An arginine projects from a helix of our target, a bacterial OmpR/PhoB-type domain-containing protein, with greasy methionine and isoleucine side chains close by. The site continues across a strand to a second helical patch and a proline-containing loop. Facing it is a 70-residue minibinder with a helix and four strands.

Target sequence: MSKVVVVSFSEDEEDVCQRMLQIISESPHFEGCNMLQVEKKLSIGEMKLNLAEKNVVIHGAEVMLTNREFEILYLLAQSPGRIFSKEQIYDIVWQEPYSGDYNIVMSHIRHIREKIEDNPGKPLYIQTVWGIGYRFNKNLSSSL

Starting binder: MSLEEILELIQKLIDLVREYYEGVSYEIFIKPSGMIWLRIRVKGKVKYDIYIFPEDDGSIYVIKRKIEPN

This is the structural model for those sequences.
Amino acid sequence: MSKVVVVSFSEDEEDVCQRMLQIISESPHFEGCNMLQVEKKLSIGEMKLNLAEKNVVIHGAEVMLTNREFEILYLLAQSPGRIFSKEQIYDIVWQEPYSGDYNIVMSHIRHIREKIEDNPGKPLYIQTVWGIGYRFNKNLSSSL
Amino acid sequence: MSLEEILELIQKLIDLVREYYEGVSYEIFIKPSGMIWLRIRVKGKVKYDIYIFPEDDGSIYVIKRKIEPN
């Protein structure tokens, strides 16, 4: 059972990061906290994500995403099966105090699907949960 | 999770950052989604962004990622 706290760090602060996570995990309301430590490389099914290079490879072929597109895909792929609303995606990815037009997330999801899905109308990787939000398919690590 | 408990957590995080740096300031935002966003600055530059989803399915999700300047 996981609870969500998103923490953005600079690369060179492992000690501060570990102490922050300890404080969070010791809070009575965050028992069983899973640290989703940023893995520099994710491999899920036929998709490989490289955070350091902001690069996506699917079936051995590089797919060119914009920075925002990569950040959305990476956010979803870090927590397969977890539903993020368009508002949550916007707030995390755009990193802005001002709340803009959350519907821009829908356009970005469409563009990502056009680039990564064999059939964007029947997406394998990024699934819509109607009326709720978007999630990364949690079943990709298992055989078809 | 009550607002008081969230503010207590935030204070502990701010106190920790003050052990390592001078010139620490912070901002707390509450987004329409219900997300609470703690932004910690060191000498005016954003150093940490911490997002808390208190109304979510009891899930805690910690993302460590590089903050881009500007």

Nothing here is measured at the bench: every structure and every effect on binding is a computational prediction. Each step makes substitutions in the binder and is compared with the parent sequence, the best design up to that point.

What does Y61F, on the binder's fourth strand, do? Prediction: the modelled interaction gets stronger. The tyrosine packs against target V6, L75 and F84; phenylalanine keeps L75 and F84 and exchanges V6 for V5 and R82. The hydroxyl has no hydrogen bond to the target, so a plain ring probably suits this largely nonpolar patch better. Y61F enters the parent sequence.

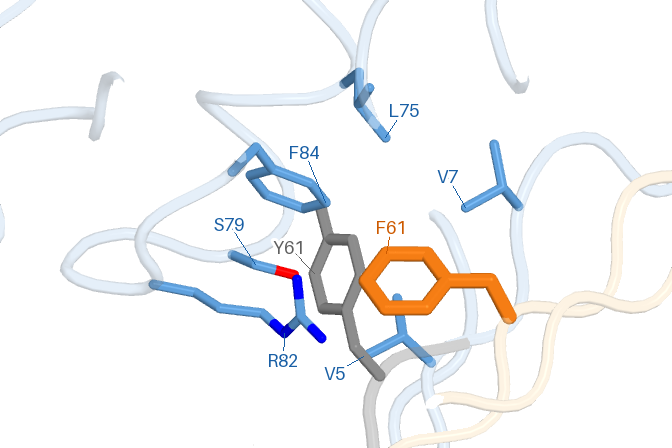
Y61F near target V5, L75, R82 and F84, with the old side chain gray, the new one orange and target residues blue. Throughout, dashed lines are the polar contacts of just the one model drawn; the text counts only contacts that most of the models share.

How does Y20E fare on the binder's helix? Prediction: it ranks far lower. Tyrosine lies against target V16 and R19 and hydrogen-bonds to D15 and R19. Glutamate gains a salt bridge to R19 but loses the D15 bond, and the binder shifts. Apparently a charge pair cannot replace the ring and its hydroxyl.

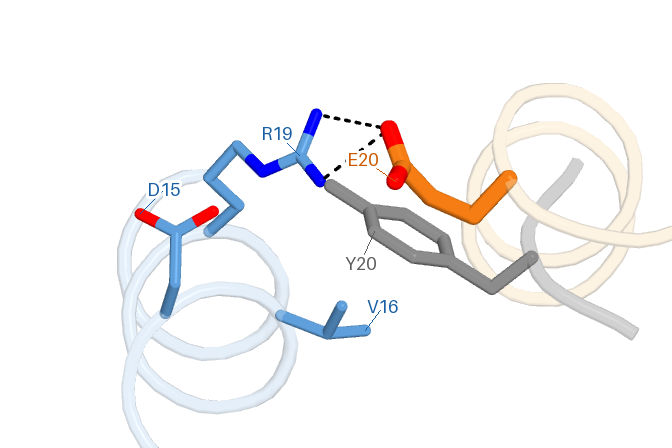
Y20E beside target D15, V16 and R19.

What about M1L, K31L and Y51R together? Prediction: this is a much poorer predicted binder. At the binder's tip, L1 loses target F30. On the first strand, L31 gives up lysine's salt bridge to target D91 and its bond to the P97 backbone. On the third, R51 trades packing on target I92 for contacts that include hydrogen bonds to V6, S8 and the D91 and I92 backbone. The pose moves, and no single substitution can be blamed.

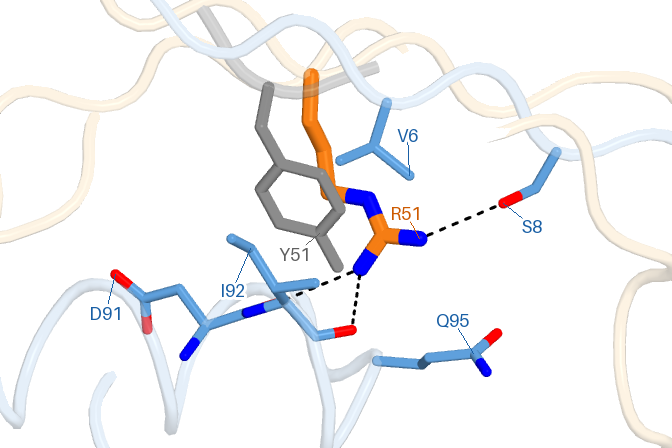
Y51R among target V6, S8, D91 and I92.

Where do F29Y, W37K and I60L, all on strands, take us? Prediction: the modelled interaction gets far weaker. Binder F29 rests on target P97 and Y98, and W37 covers D91 and Q95 through P97; their replacements all but leave the surface. L60 keeps target I24 but loses F30 and the backbone bonds to K3 and V5 as the pose shifts. Losing aromatic cover over the proline loop plausibly contributes.

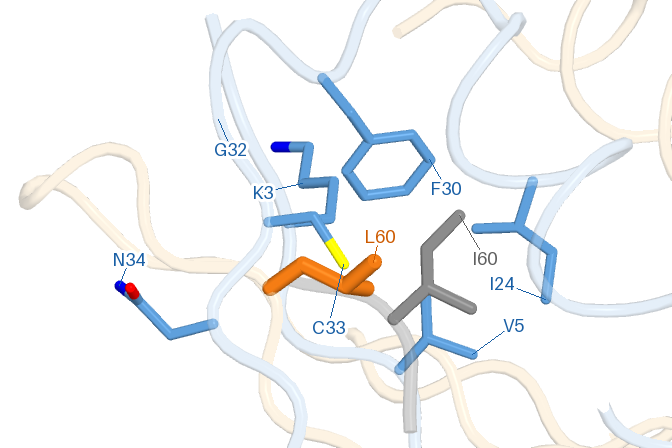
I60L with target V5, I24, F30 and C33.

What follows from L16A, K31R and E68P? Prediction: the ranking is about unchanged, and the parent sequence stays. On the helix, leucine packs against target R19, M20 and I23, whereas alanine only grazes R19 and I23. Binder R31 keeps lysine's links to target D91 and P97, adding packing on P97 and a hydrogen bond to Y102. Loop position 68 makes no lasting contact either way. A loss and a gain may be cancelling.

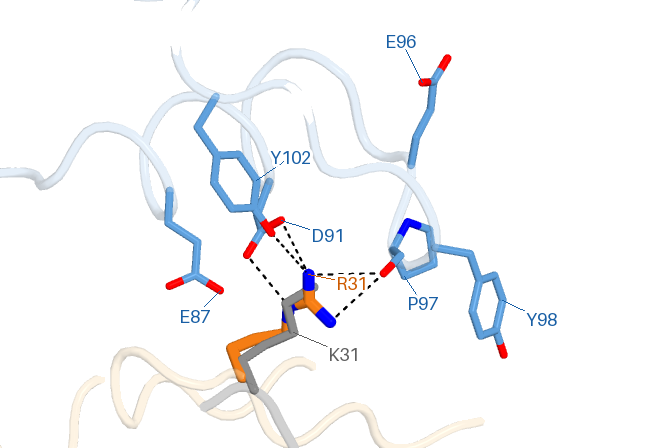
K31R near target D91, P97 and Y102.

How do Y20H, K31Q and V62L compare? Prediction: the variant ranks much lower. Binder H20 retains only target V16, and Q31 reduces the salt bridge with target D91 to a neutral hydrogen bond. On the fourth strand, L62 keeps its backbone pairing but packs on target V6 and M20 instead of F9. The diminished polar contacts are likely suspects, though their effects are not separated.

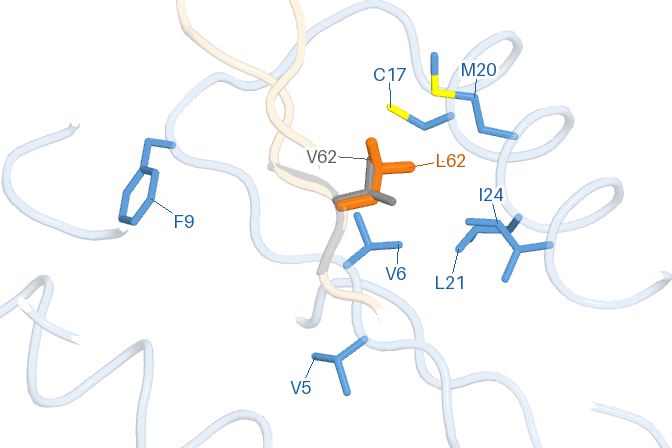
V62L among target V5, V6, F9 and M20.

What happens with L16D alone? Prediction: predicted affinity decreases sharply. Aspartate forms a salt bridge with target R19 and still touches I23, but loses M20, while binder Y20 loses its bond to target D15. A carboxylate is costly to strip of water, which probably makes it a poor fit between these greasy side chains.

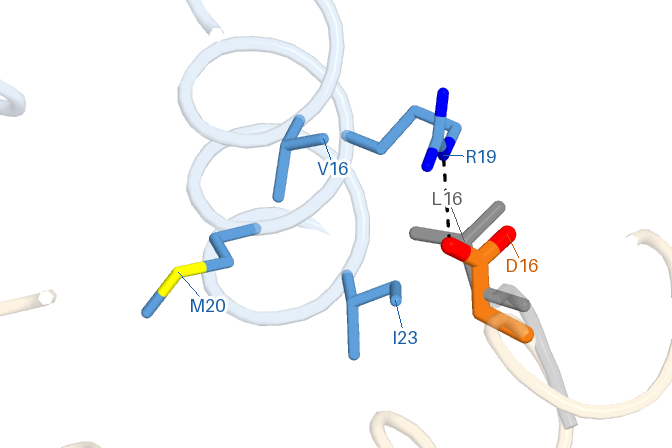
L16D facing target R19, M20 and I23.

Now, what of F29I, K64Y and R65S? Prediction: the modelled interaction gets weaker. Binder I29 scarcely reaches target P97 and loses Y98. On the fourth strand, Y64 packs on target V7 and S8 without lysine's salt bridge to E13, while S65 leaves Q95 for S8, F9 and E13. The strand seems to rearrange its contacts, so the cost could lie there or at the lost ring.

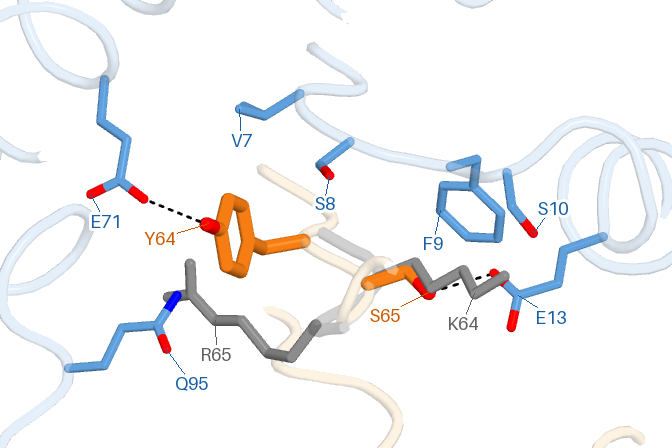
K64Y and R65S along target V7, S8, F9 and E13.

What do M1V, M35S and D56R bring? Prediction: the design ranks lower. Binder V1 keeps target H29 but not F30, and S35, on the second strand, no longer reaches target D91. In a binder loop, R56 removes aspartate's salt bridge to target R82, replacing an attracting charge with a like one. Each gives something up, and the pose shifts.

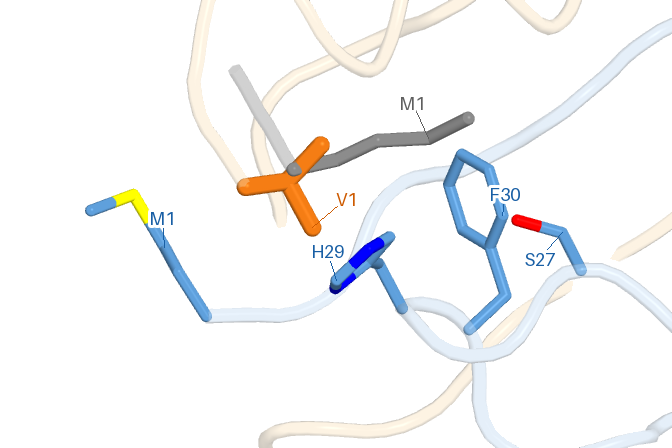
M1V near target H29 and F30.

How does the binder respond to L9K, L16R and R39H? Prediction: it ranks far lower, and no reliable binding pose emerges. In the parent sequence, the helix leucines cover target R19, M20, I23 and I24, and second-strand R39 bonds to the target's Q95 backbone. Positive charges on that greasy face, near R19, could be disruptive, but there are no dependable new contacts to check.

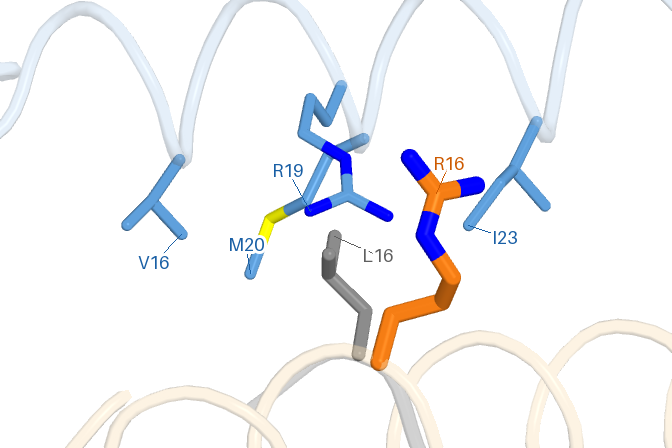
L16R laid onto the parent's pose, beside target R19, M20 and I23.

What is the effect of E5F, F29G and G58Y? Prediction: predicted affinity decreases greatly. On the helix, F5 exchanges a hydrogen bond to target H29 for packing across S27, H29 and F30. Binder G29 abandons target P97 and Y98, and fourth-strand Y58 meets target R82 in a shifted pose. Glycine also tends to destabilize strands, so the new rings may be unable to make up for the one removed.

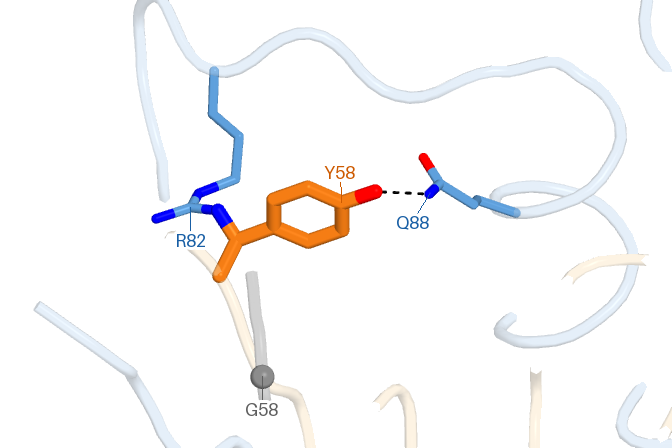
G58Y near target R82 and Q88.

And Y20W by itself? Prediction: it is a poorer predicted binder. Tryptophan packs on target D15 and V16, but loses R19 and tyrosine's hydrogen bonds. Taken with Y20E, this suggests that the position needs both a ring and a well-placed hydroxyl; aromatic bulk alone falls short.

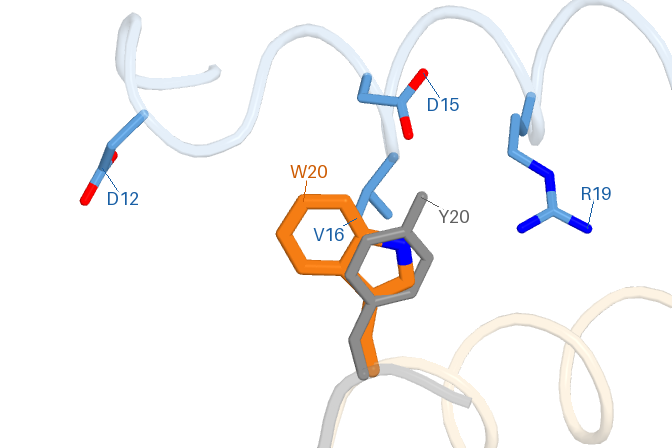
Y20W beside target D15, V16 and R19.

What comes of L16I, Y21W and W37V? Prediction: the modelled interaction gets much weaker. Binder I16, though still hydrophobic, misses target M20. In the loop after the helix, W21 packs on target E13 and V16, where tyrosine only brushed E13. Binder V37 loses all of tryptophan's contacts, and nearby F29 comes off target P97. That loss may well dominate, but it is not tested alone.

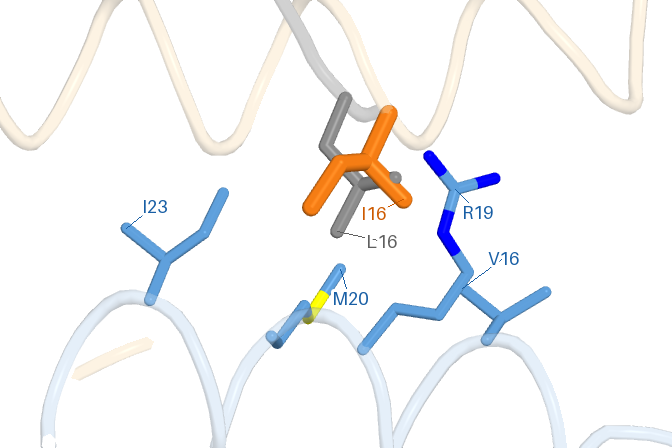
L16I facing target R19, M20 and I23.

What does L16A do without companions? Prediction: it ranks lower. Alanine again loses target M20 and hardly reaches R19 or I23, and binder Y20 loses its hydrogen bonds to target D15 and R19. Leucine seems both to fill this space and to support its neighbour. The earlier tie therefore suggests compensation from K31R or E68P, more likely the arginine, which touches the target.

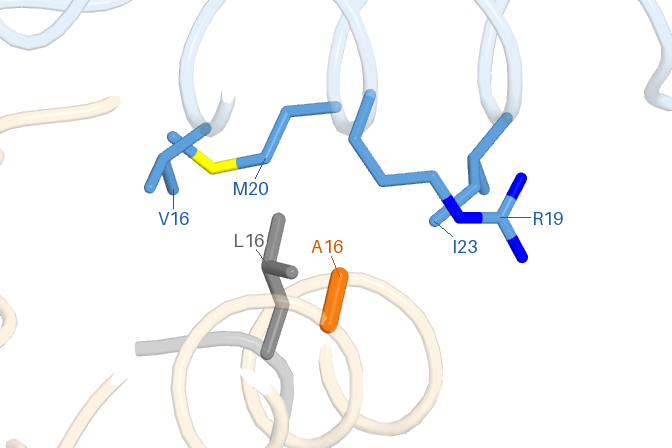
L16A opposite target R19, M20 and I23.

How about L9V, E19K and I60E? Prediction: predicted affinity decreases steeply. On the helix, the shorter V9 nearly loses target I24, and K19 ends the salt bridge with target R19. Binder E60 leaves target I24, F30 and its backbone partners for a salt bridge with R82, and the pose moves. The new ion pair apparently cannot offset the combined losses.

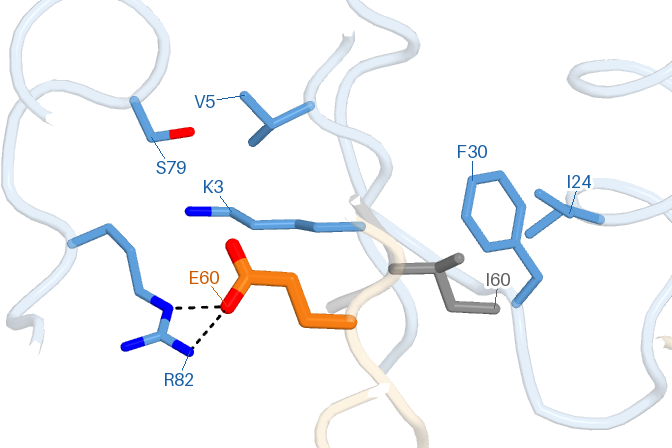
I60E with target I24, F30 and R82.

What do we get from K31R, M35I and K64L? Prediction: this is a better predicted binder. Binder R31 keeps the salt bridge to target D91 and the bond to the P97 backbone, packs on both residues, and adds a bond to the S99 backbone. Binder I35 packs on target Q88 and I92 in place of D91. Binder L64 gives up target S8 and the E13 salt bridge, but lies against F9 and M20. Wider hydrogen bonding and better nonpolar matching may both help, though credit belongs to the set. All three join the parent sequence.

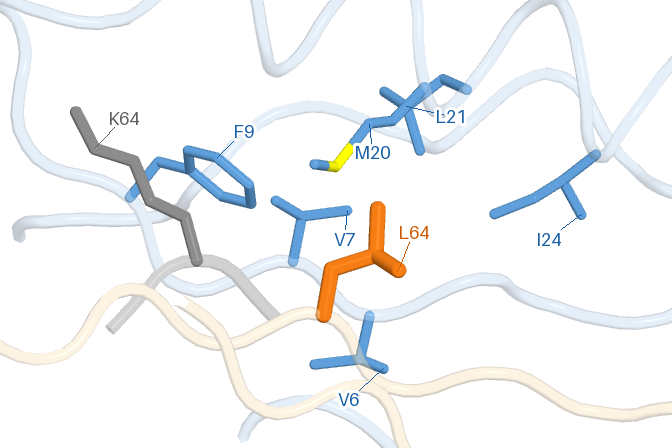
K64L near target F9 and M20.

What does K66Y change on the fourth strand? Prediction: the modelled interaction is about as strong as before, so the parent sequence keeps its lysine. Tyrosine loses the salt bridges to target D12 and E13, but packs on F9, S10 and E13 and preserves backbone pairing with S8. Packing may be standing in for charge here.

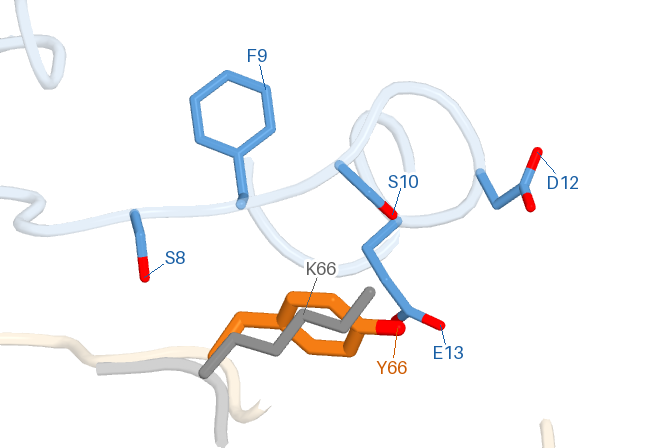
K66Y beside target S8, F9, S10, D12 and E13.

The best design overall carries Y61F, K31R, M35I and K64L. It ranks far higher than the start, with a confidently predicted interface.

Final binder: MSLEEILELIQKLIDLVREYYEGVSYEIFIRPSGIIWLRIRVKGKVKYDIYIFPEDDGSIFVILRKIEPN

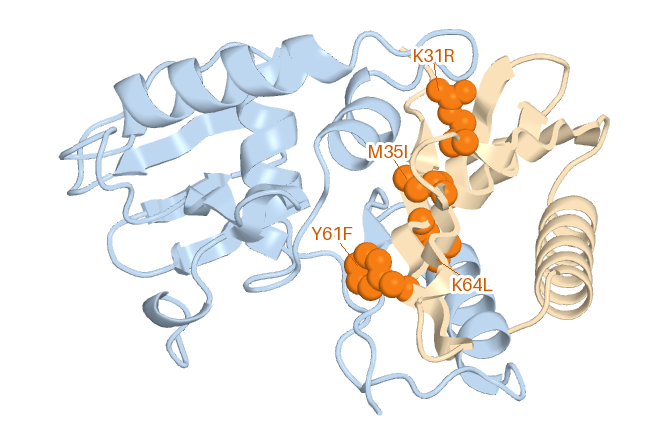
The whole final complex, with the target pale blue, the binder pale orange and side chains that differ from the start as orange spheres.

So what does this target want? Along its R19 helix, the predictions favor leucine at binder position 16, against target M20 and I23, and tyrosine at 20, bonding to target D15 and R19. At binder position 61 they favor phenylalanine, near target F84. Single substitutions support these three choices.

Evidence from grouped substitutions is less direct. It favors aromatic rings at binder positions 29 and 37 over target P97, arginine at 31 against target D91 and the adjoining loop backbone, and aliphatic side chains at 9, 35 and 64, facing target I24, I92 and F9 respectively. Binder position 66 accepts lysine or tyrosine, both pairing with the target's S8 backbone. The predictions argue against shrinking the aromatic anchors, putting charge on the helix's greasy face, or giving up a well-fitted side chain just to gain a salt bridge with target R19.